The surface this binder had to cover poses a mixed chemical problem. A broad, exposed tryptophan sits among smaller greasy side chains and needs something apolar laid over it. Lysines flank that patch on one side, and a glutamate lies on another. Strand residues between them also offer hydrogen-bonding groups. A good binder therefore has to bury the tryptophan and still place the right charge or polar group at each edge.

The target was the DUF3168 domain-containing protein from Betaproteobacteria bacterium ADurb.Bin341, and the binder was an 88-residue helical minibinder. All structures and outcomes here were computed by a structure prediction model, not measured, and real binding may differ.

Target sequence: MPVESKIYSLLSGSTVVTSVTSTRIYPMAVPQGSEALPALVYSRISGHRVNALDGYSNLENPTIQFDCWATSYAGAKDLSTRVASVMGSATSFKALMVNDLDALEWELGYFRLTQEWSVWNKDT

Starting binder: GHHGLSPGERELVERLIVASQAVIALYMEFSFAKPDDSEAEAQRKLAYIANSIRSLLAEIDALGSDDRELRRTRRVLEQVLAEVLARQ

In silico complex, binder last:
């Protein structure tokens, strides 16, 4: 199973996240014409192939970005914390947050907090 | 640095990233594996991984590079080391 599908299933199956986002968990961008917040966007920024060291051919290490959108800073922060908690609980892949401290970006009265994750997935 | 990396310095950074990723992948294979290992064998693997990470962290710190990918790799190494030590 692709790692994006595992991530979506984990997040959309968790009431920790869905109690805030409902169904608003989107790949790549919030759909045009959708204005409801809070919303979560996930993107595969880039992947590094893990070169084989005697049988590592099905191991991948994509970098995943989350954008946590809300109408307030506290709301974006709350969603960000919930996402981190659920991602840290994953059992079908390993996720480690890379703390690059992206600046909070304000856009037209909406708040966006960004997380980056080093994700390790064995595609079996 | 600010002026970019010399070819030799760039090569060292890339080698540290590749070596670090190899050790992290070894841990991830250990972490994903079914328990076929004896307790003693599992502890030997964990000790090897921990020592390898400590050596890599020391080399990364000695180089003192501000390369973004190397810094991100260092953060992952630290987190993996903490997990390894918790499993020992």
């Amino acid at each position: 199973m692709p790692v994006e599908s595992k991530i979506y299933s984990l997040l959309s199956g968790s009431t920790v996240v869905t109690s805030v986002t409902s169904t608003r968990i989107y790949p790549m961008a919030v759909p045009q014409g959708s204005e409801a917040l809070p919303a979560l966007v996930y993107s595969r920024i880039s992947g590094h192939r893990v070169n084989a060291l005697d049988g590592y051919s099905n191991l991948e290490n994509p970098t995943i970005q989350f954008d946590c959108w809300a109408t307030s800073y506290a709301g974006a922060k709350d969603l960000s914390t919930r996402v981190a908690s659920v991602m840290g609980s994953a059992t079908s892949f390993k996720a480690l947050m890379v703390n690059d401290l992206d600046a909070l970006e304000w856009e037209l009265g909406y708040f966006r907090l960004t997380q980056e994750w080093s994700v390790w997935n064995k595609d079996t | 640095g600010h002026h970019g990396l010399s070819p030799g310095e760039r090569e060292l950074v890339e080698r540290l990233i590749v070596a670090s990723q190899a050790v992290i992948a070894l841990y991830m294979e250990f972490s994903f594996a079914k328990p076929d290992d004896s307790e003693a064998e599992a502890q030997r693997k964990l000790a090897y991984i921990a020592n390898s990470i400590r050596s890599l962290l020391a080399e990364i710190d000695a180089l003192g590079s501000d390369d973004r990918e190397l810094r991100r790799t260092r953060r992952v190494l630290e987190q993996v080391l903490a997990e390894v030590l918790a499993r020992q």

In the starting model, helix 1 of the binder covered the target's Trp120 with Ile24, Ala25, Met28 and Phe32, while binder Glu29 formed a salt bridge with target Lys122. Helix 3 ran along the neighboring strands. There, binder Arg72 paired with target Glu116, Glu83 paired with Lys94, and Gln79 hydrogen-bonded to the backbone of Met97. Each design below was compared with the baseline, meaning the best design up to that point.

## Design 1: Ile24→Leu

Introducing Ile24→Leu into the binder was predicted to increase its affinity for the target, and the mutation was carried into the baseline. Residue 24 lies on helix 1, facing target Trp120. Both side chains rested against that ring, so the main contact was kept. Nearby, binder Met28 gained contact with target Leu59, while Phe32 lost Phe93. Leucine and isoleucine are equally greasy and similar in size, so the difference probably lay in how their branches fit the tryptophan.

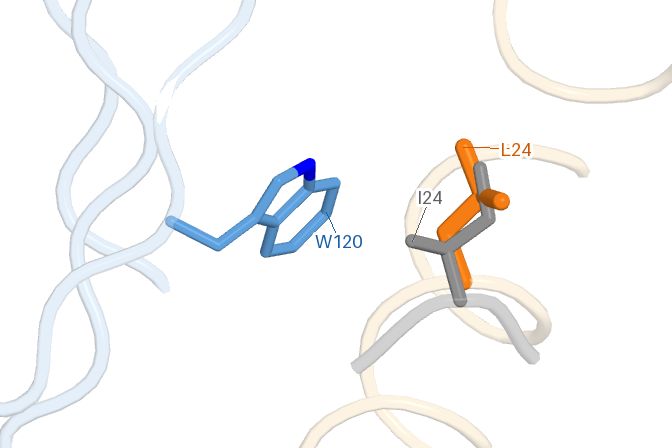
Close-up of Ile24→Leu, with the old side chain in gray, the new one in orange and target Trp120 in blue. Each close-up shows one of several predicted models, with close polar atoms joined by dashes; some don't hold up in repeat predictions, and the text doesn't count them.

## Design 2: Leu24→Phe, Ala25→Gly and Arg72→His

In terms of binding, the combination of Leu24→Phe, Ala25→Gly and Arg72→His was predicted to be a large step backward from the baseline, which stayed as it was. Leu24 had covered target Trp120, with Ala25 grazing Val50, Leu59 and Trp120 beside it. On helix 3, Arg72 had touched Val98 and paired with Glu116. The model could not place the new binder reliably, so there were no new contacts to compare. Histidine is a weaker partner for a glutamate than arginine, which may have contributed, but the three mutations cannot be separated.

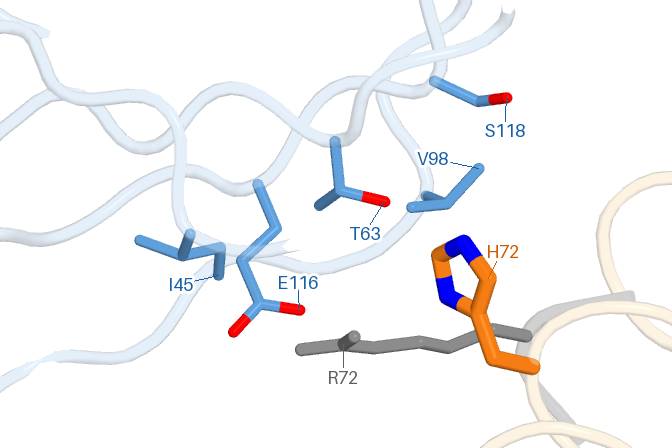
Close-up of Arg72→His near target Ile45, Thr63, Val98, Glu116 and Ser118.

## Design 3: Leu12→Glu, Leu24→Ile and Glu59→Arg

The modeled complex suggested that Leu12→Glu, Leu24→Ile and Glu59→Arg, versus the baseline, loosened binding to the target, and the set was dropped. Binder residues 12 (helix 1) and 59 (helix 2) had no steady contact with the target before or after. Ile24 still lay on target Trp120, and Phe32 gained contact with the same ring, but binder Gln21 lost its hydrogen bond to Asn61. That loss may have played a part, though the contacts do not show which mutation was responsible.

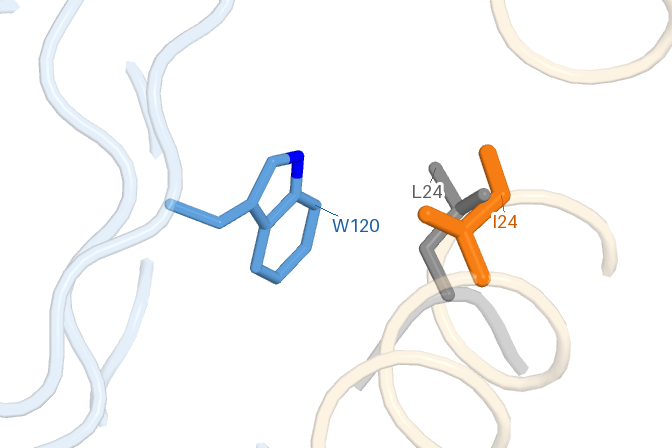
Close-up of Leu24→Ile against target Trp120.

## Design 4: Leu24→Ser, Ala25→Leu and Val76→His

Given Leu24→Ser, Ala25→Leu and Val76→His, the variant was expected to fall far short of the baseline in binding the target, so the baseline was kept. Leu24 had supplied greasy cover for target Trp120. Ala25 had only light contact with Val50, Leu59 and Trp120, and Val76 on helix 3 brushed Leu96, Val98, Ser118 and Trp120. No dependable pose came back for the variant. Serine is small and polar, so lost cover over the tryptophan is a plausible cause, but the other two mutations could equally have done the damage.

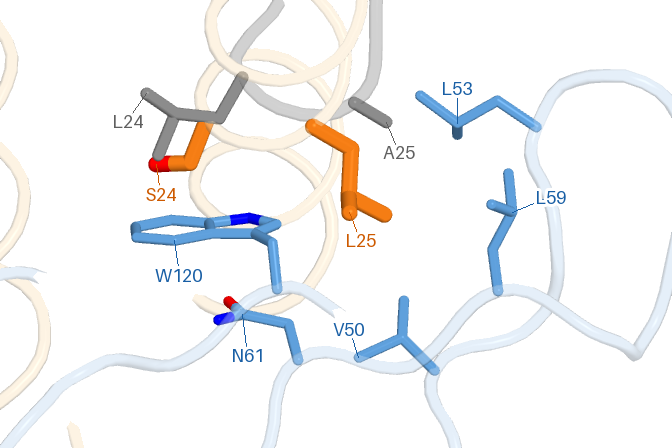
Close-up of Ala25→Leu and Leu24→Ser near target Val50, Leu53, Leu59, Asn61 and Trp120.

## Design 5: Gly1→Asn

The likely effect of Gly1→Asn was that predicted binding became neither stronger nor weaker, and the baseline kept Gly1. This residue sits in the loose start of the binder chain, and neither glycine nor asparagine made steady contact with the target. Binder Phe32 did pick up target Phe93 and Trp120 in the new model, with no matching gain in the predicted outcome. A residue this far from the interface probably had little direct influence.

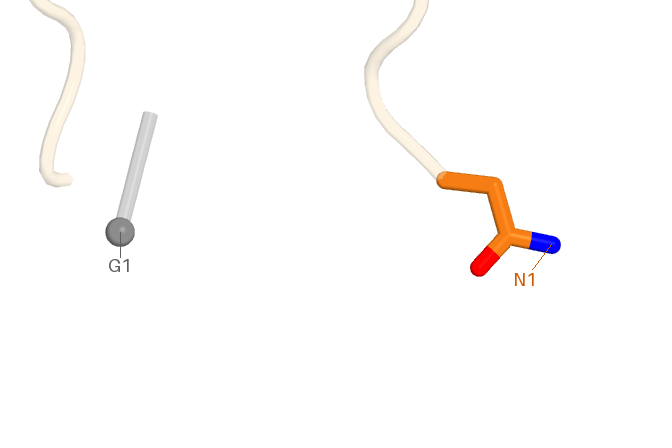
Close-up of Gly1→Asn, with the old binder laid onto the new pose and no target residue close enough to be drawn.

## Design 6: Leu26→Arg, Ala47→Ser and Arg72→Asp

Model output for Leu26→Arg, Ala47→Ser and Arg72→Asp: improved predicted binding to the target, and all three mutations entered the baseline. Residues 26 (helix 1) and 47 (helix 2) had no steady target contact in either version. At position 72, the salt bridge with target Glu116 was replaced by an aspartate with the same charge as that glutamate, though contact with Val98 remained. Binder Phe32 also gained Trp120. The like charges should have been unfavorable, so the contacts at 72 do not explain the gain, and the set as a whole has to carry the credit.

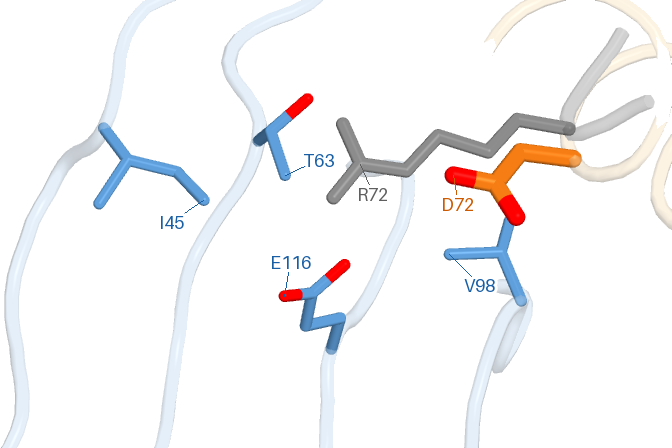
Close-up of Arg72→Asp near target Ile45, Thr63, Val98 and Glu116.

## Design 7: Gln21→Thr

Introducing Gln21→Thr into the binder was predicted to leave its affinity for the target unchanged, and Gln21 was retained. This helix 1 residue lies at the edge of the interface. The glutamine had light contact with target His48, Val50, Leu53, Asn61 and Trp120, whereas the shorter threonine reached only Trp120, and just slightly. The old contacts were all weak, which probably explains why losing most of them cost so little.

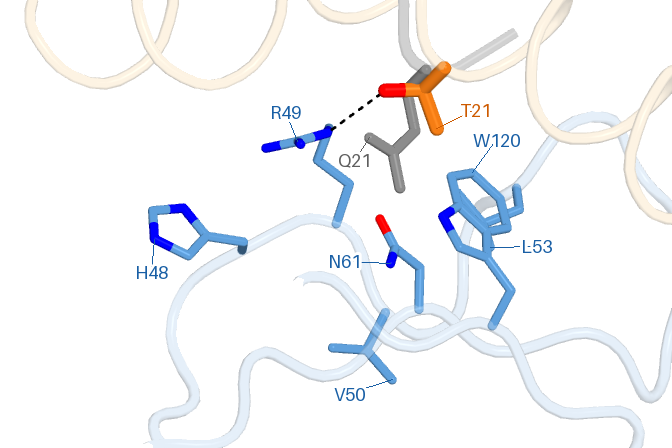
Close-up of Gln21→Thr near target His48, Arg49, Val50, Leu53, Asn61 and Trp120.

## Design 8: Gln21→Gly, Arg26→Tyr and Phe32→Trp

In terms of binding, the combination of Gln21→Gly, Arg26→Tyr and Phe32→Trp was predicted to be a large step backward from the baseline, which did not change. Phe32, on helix 1, had filled the space between target Leu59, Trp120 and Lys122. Gln21 had made only light contacts, and Arg26 none that were steady. The model gave no trustworthy placement for the variant. Tryptophan is bulkier than phenylalanine and may not have fit that space, but the mutation was not tested alone.

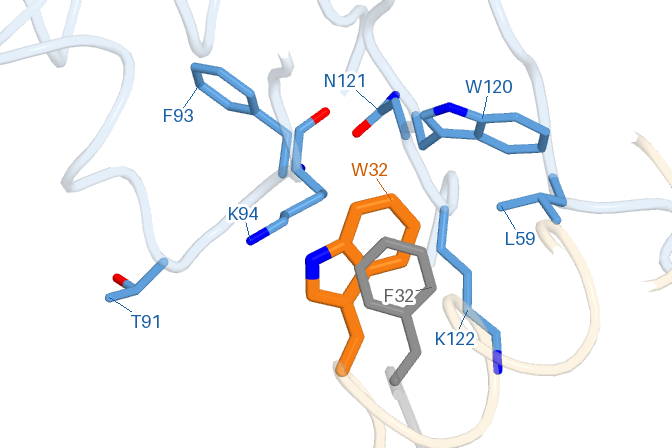
Close-up of Phe32→Trp near target Leu59, Thr91, Phe93, Lys94, Trp120, Asn121 and Lys122.

## Design 9: His3→Pro

The modeled complex suggested that His3→Pro, versus the baseline, did not change binding to the target, and His3 stayed. Residue 3 belongs to the same loose leading segment as Gly1. Neither side chain made steady contact with the target, and no contact elsewhere was recorded as changing. Distance from the interface is the likely reason for the flat result.

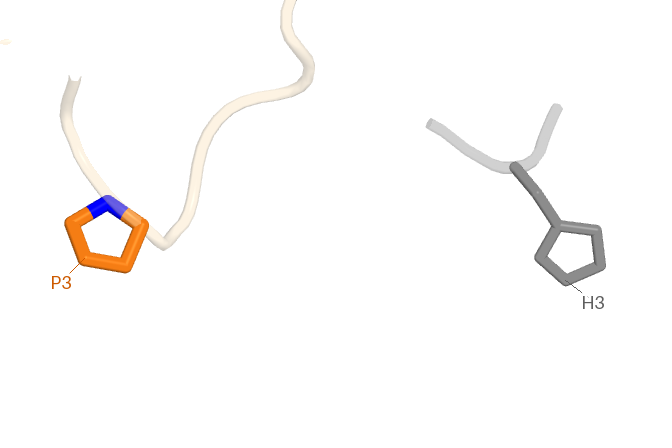
Close-up of His3→Pro, with the old binder laid onto the new pose and no target residue close enough to be drawn.

## Design 10: Gln21→Met and Phe32→Tyr

Given Gln21→Met and Phe32→Tyr, the variant was expected to fall far short of the baseline in binding the target, and neither mutation was kept. Phe32 had been in contact with target Leu59, Trp120 and Lys122, with Gln21 at the edge of the same surface. Once again, the model could not settle on a pose. Tyrosine adds a polar hydroxyl to the phenylalanine ring, which may have suited this largely greasy contact poorly. Methionine at 21 cannot be ruled out as the cause.

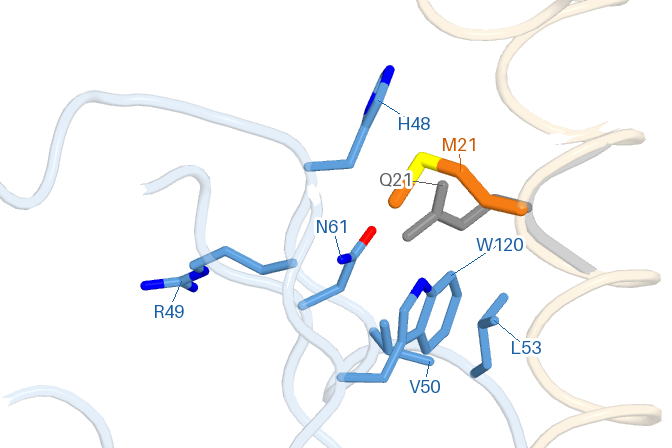
Close-up of Gln21→Met, with the variant laid onto the earlier design's pose near target His48, Arg49, Val50, Leu53, Asn61 and Trp120.

## Design 11: Leu24→Ile, Arg68→Ile and Glu83→His

The likely effect of Leu24→Ile, Arg68→Ile and Glu83→His was that predicted binding became much weaker, so the baseline stood. Ile24 still touched target Trp120. On helix 3, Arg68 lost a slight contact with Asn99, and Glu83 gave up its salt bridge with Lys94 for a faint touch on Leu96. Met28 exchanged Leu59 for Leu96, and Phe32 gained Lys94. Losing the negative charge opposite Lys94 is a reasonable suspect, but this design did not isolate it.

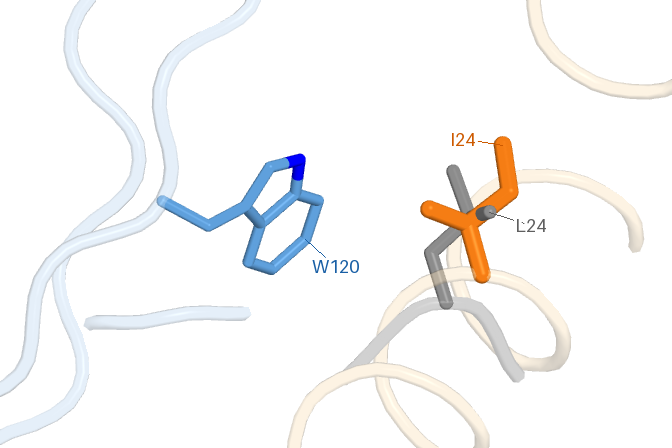
Close-up of Leu24→Ile against target Trp120, from the design that also carried Arg68→Ile and Glu83→His.

## Design 12: Leu24→Ile

Model output for Leu24→Ile: strongly impaired predicted binding to the target, and Leu24 was kept. This was the same change at 24 as in the previous design, now on its own. Both residues lay against target Trp120, and no other contact was recorded as changing. The contact list therefore does not explain so large a drop. A difference in shape is the likeliest chemical reason, since isoleucine branches closer to the backbone than leucine does.

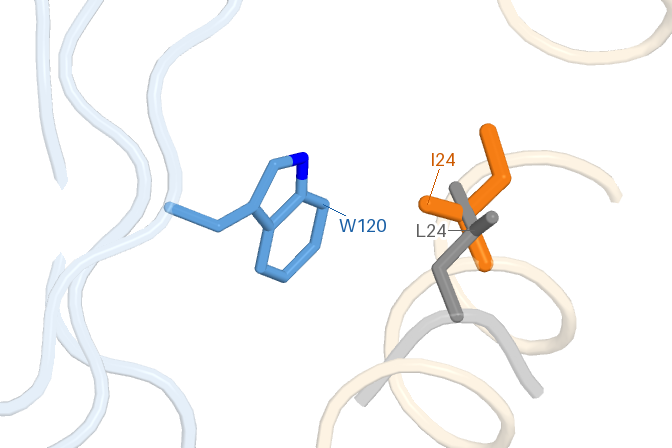
Close-up of Leu24→Ile, tested alone, against target Trp120.

## Design 13: Val76→Glu

Introducing Val76→Glu into the binder was predicted to increase its affinity for the target, and the mutation joined the baseline. Position 76 is on helix 3, above the strands. Valine had only grazed target Leu96, Val98 and Ser118. Glutamate rested more firmly on Leu96 and formed hydrogen bonds with Ser118 and Trp120. Valine's side chain cannot hydrogen-bond, so the new polar contacts probably account for the gain.

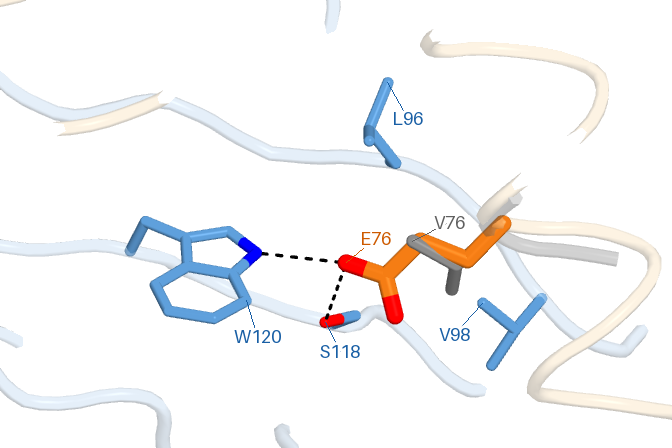
Close-up of Val76→Glu near target Leu96, Val98, Ser118 and Trp120.

## Design 14: Glu29→Asp and Phe32→Gly

In terms of binding, the pair Glu29→Asp and Phe32→Gly was predicted to be a large step backward from the baseline, which was left alone. Glu29 on helix 1 had touched target Tyr56 and Leu59 and paired with Lys122, while Phe32 had covered Leu59, Trp120 and Lys122. The variant had no reliable pose. Glycine removes the whole aromatic ring, and aspartate is shorter than glutamate, so either change could have weakened this corner.

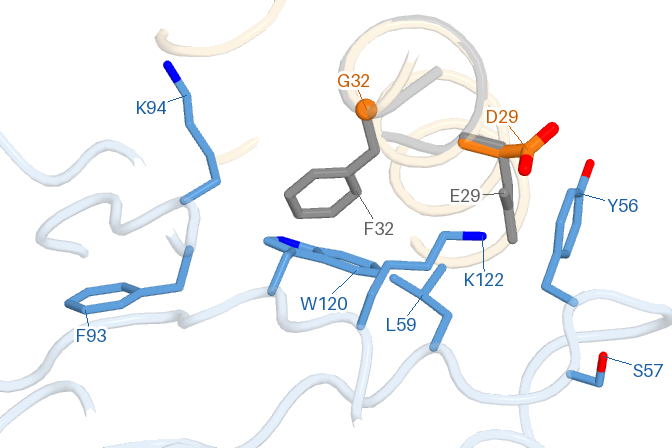
Close-up of Phe32→Gly and Glu29→Asp, with the variant laid onto the earlier design's pose near target Tyr56, Ser57, Leu59, Phe93, Lys94, Trp120 and Lys122.

## Design 15: Gln21→Thr, Phe32→Asp and Asp72→His

The modeled complex suggested that Gln21→Thr, Phe32→Asp and Asp72→His, versus the baseline, greatly loosened binding to the target, and the set was rejected. No dependable pose was available for comparison. Gln21→Thr had been neutral alone in an earlier baseline, which shifts suspicion to the other two mutations. Phe32→Asp put a charge where a greasy ring had met target Leu59 and Trp120, a likely cost, although Asp72→His may also have contributed.

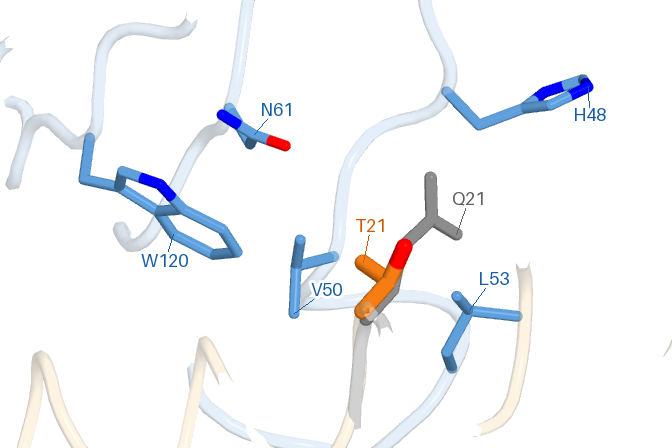
Close-up of Gln21→Thr near target His48, Val50, Leu53, Asn61 and Trp120.

## Design 16: Ile17→Leu and Asp72→Leu

Given Ile17→Leu and Asp72→Leu, the variant was expected to surpass the baseline in binding the target, and both mutations were adopted. Residue 17, on helix 1, made no steady target contact in either form. On helix 3, Asp72 had touched Val98 while sitting near the like-charged Glu116. Leu72 kept Val98, added Asn99 and removed the charge clash. That fits the gain, but Ile17→Leu was not tested separately.

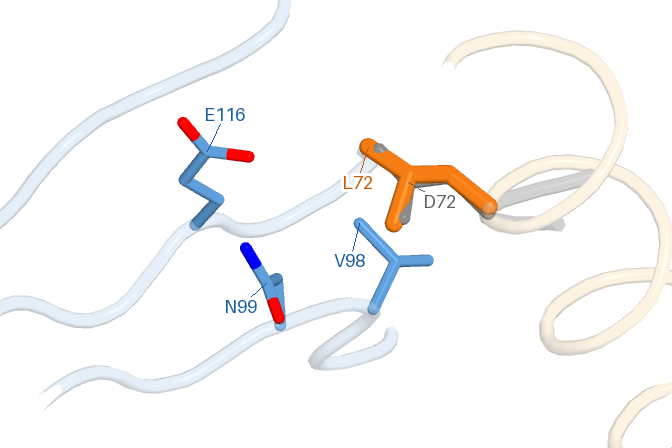
Close-up of Asp72→Leu near target Val98, Asn99 and Glu116.

## Design 17: Gln21→His

The likely effect of Gln21→His was that predicted binding became neither stronger nor weaker, so Gln21 remained. In this baseline, the glutamine lay against target Arg49 and hydrogen-bonded to Asn61. Histidine kept the hydrogen bond and exchanged Arg49 for Trp120. One contact probably made up for the other.

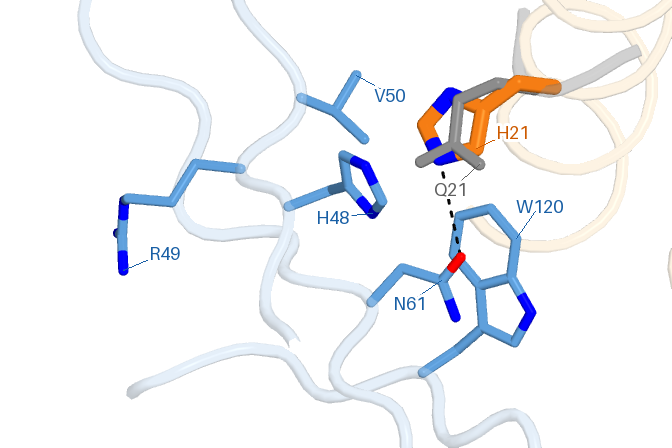
Close-up of Gln21→His near target His48, Arg49, Val50, Asn61 and Trp120.

## The final design

The best design was the baseline left after design 16. It carried Ile17→Leu, Ile24→Leu, Leu26→Arg, Ala47→Ser, Arg72→Leu and Val76→Glu relative to the start, and was predicted to bind far more strongly than the starting binder.

Final binder: GHHGLSPGERELVERLLVASQAVLARYMEFSFAKPDDSEAEAQRKLSYIANSIRSLLAEIDALGSDDRELRLTRRELEQVLAEVLARQ

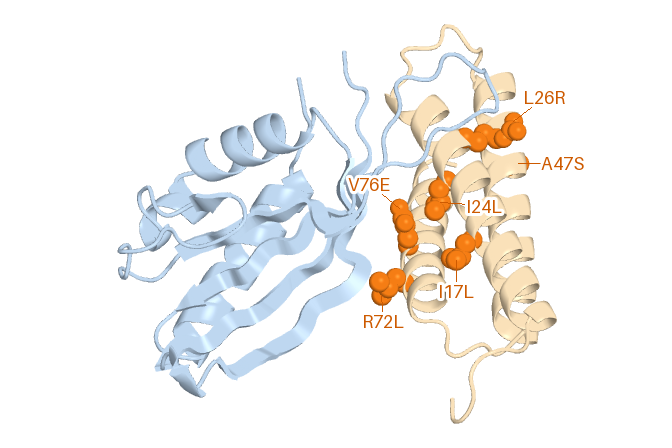
The whole final complex, with the target in pale blue, the binder in pale orange and the side chains that differ from the start as orange spheres.

## What this target wants from a binder

The predictions favor a greasy helix 1 face over target Trp120, with leucine at binder position 24. Isoleucine there did worse whenever it replaced leucine, including once on its own. Phenylalanine at 32 is the safest choice, since every set that replaced it, with Trp, Tyr, Gly or Asp, fell far behind, though none tested 32 alone. Alanine at 25 also looks worth keeping, with the same caution about Gly and Leu.

On helix 3, position 76 favors glutamate, which can reach Ser118 and Trp120; this was shown by a single mutation. Position 72 seems to suit an apolar leucine beside Val98, but its gain came with another mutation, and aspartate had also appeared in an improved set. Histidine at 72 is best avoided for now, having appeared only in failed sets.

Around the edges, the models favor acidic residues opposite the lysines: Glu29 for Lys122 and Glu83 for Lys94. Gln79, bonded to the backbone of Met97, was never varied and is best left in place. Position 21 is more forgiving, as Thr and His were both neutral alone, and the leading loop offers little to gain at positions 1 and 3.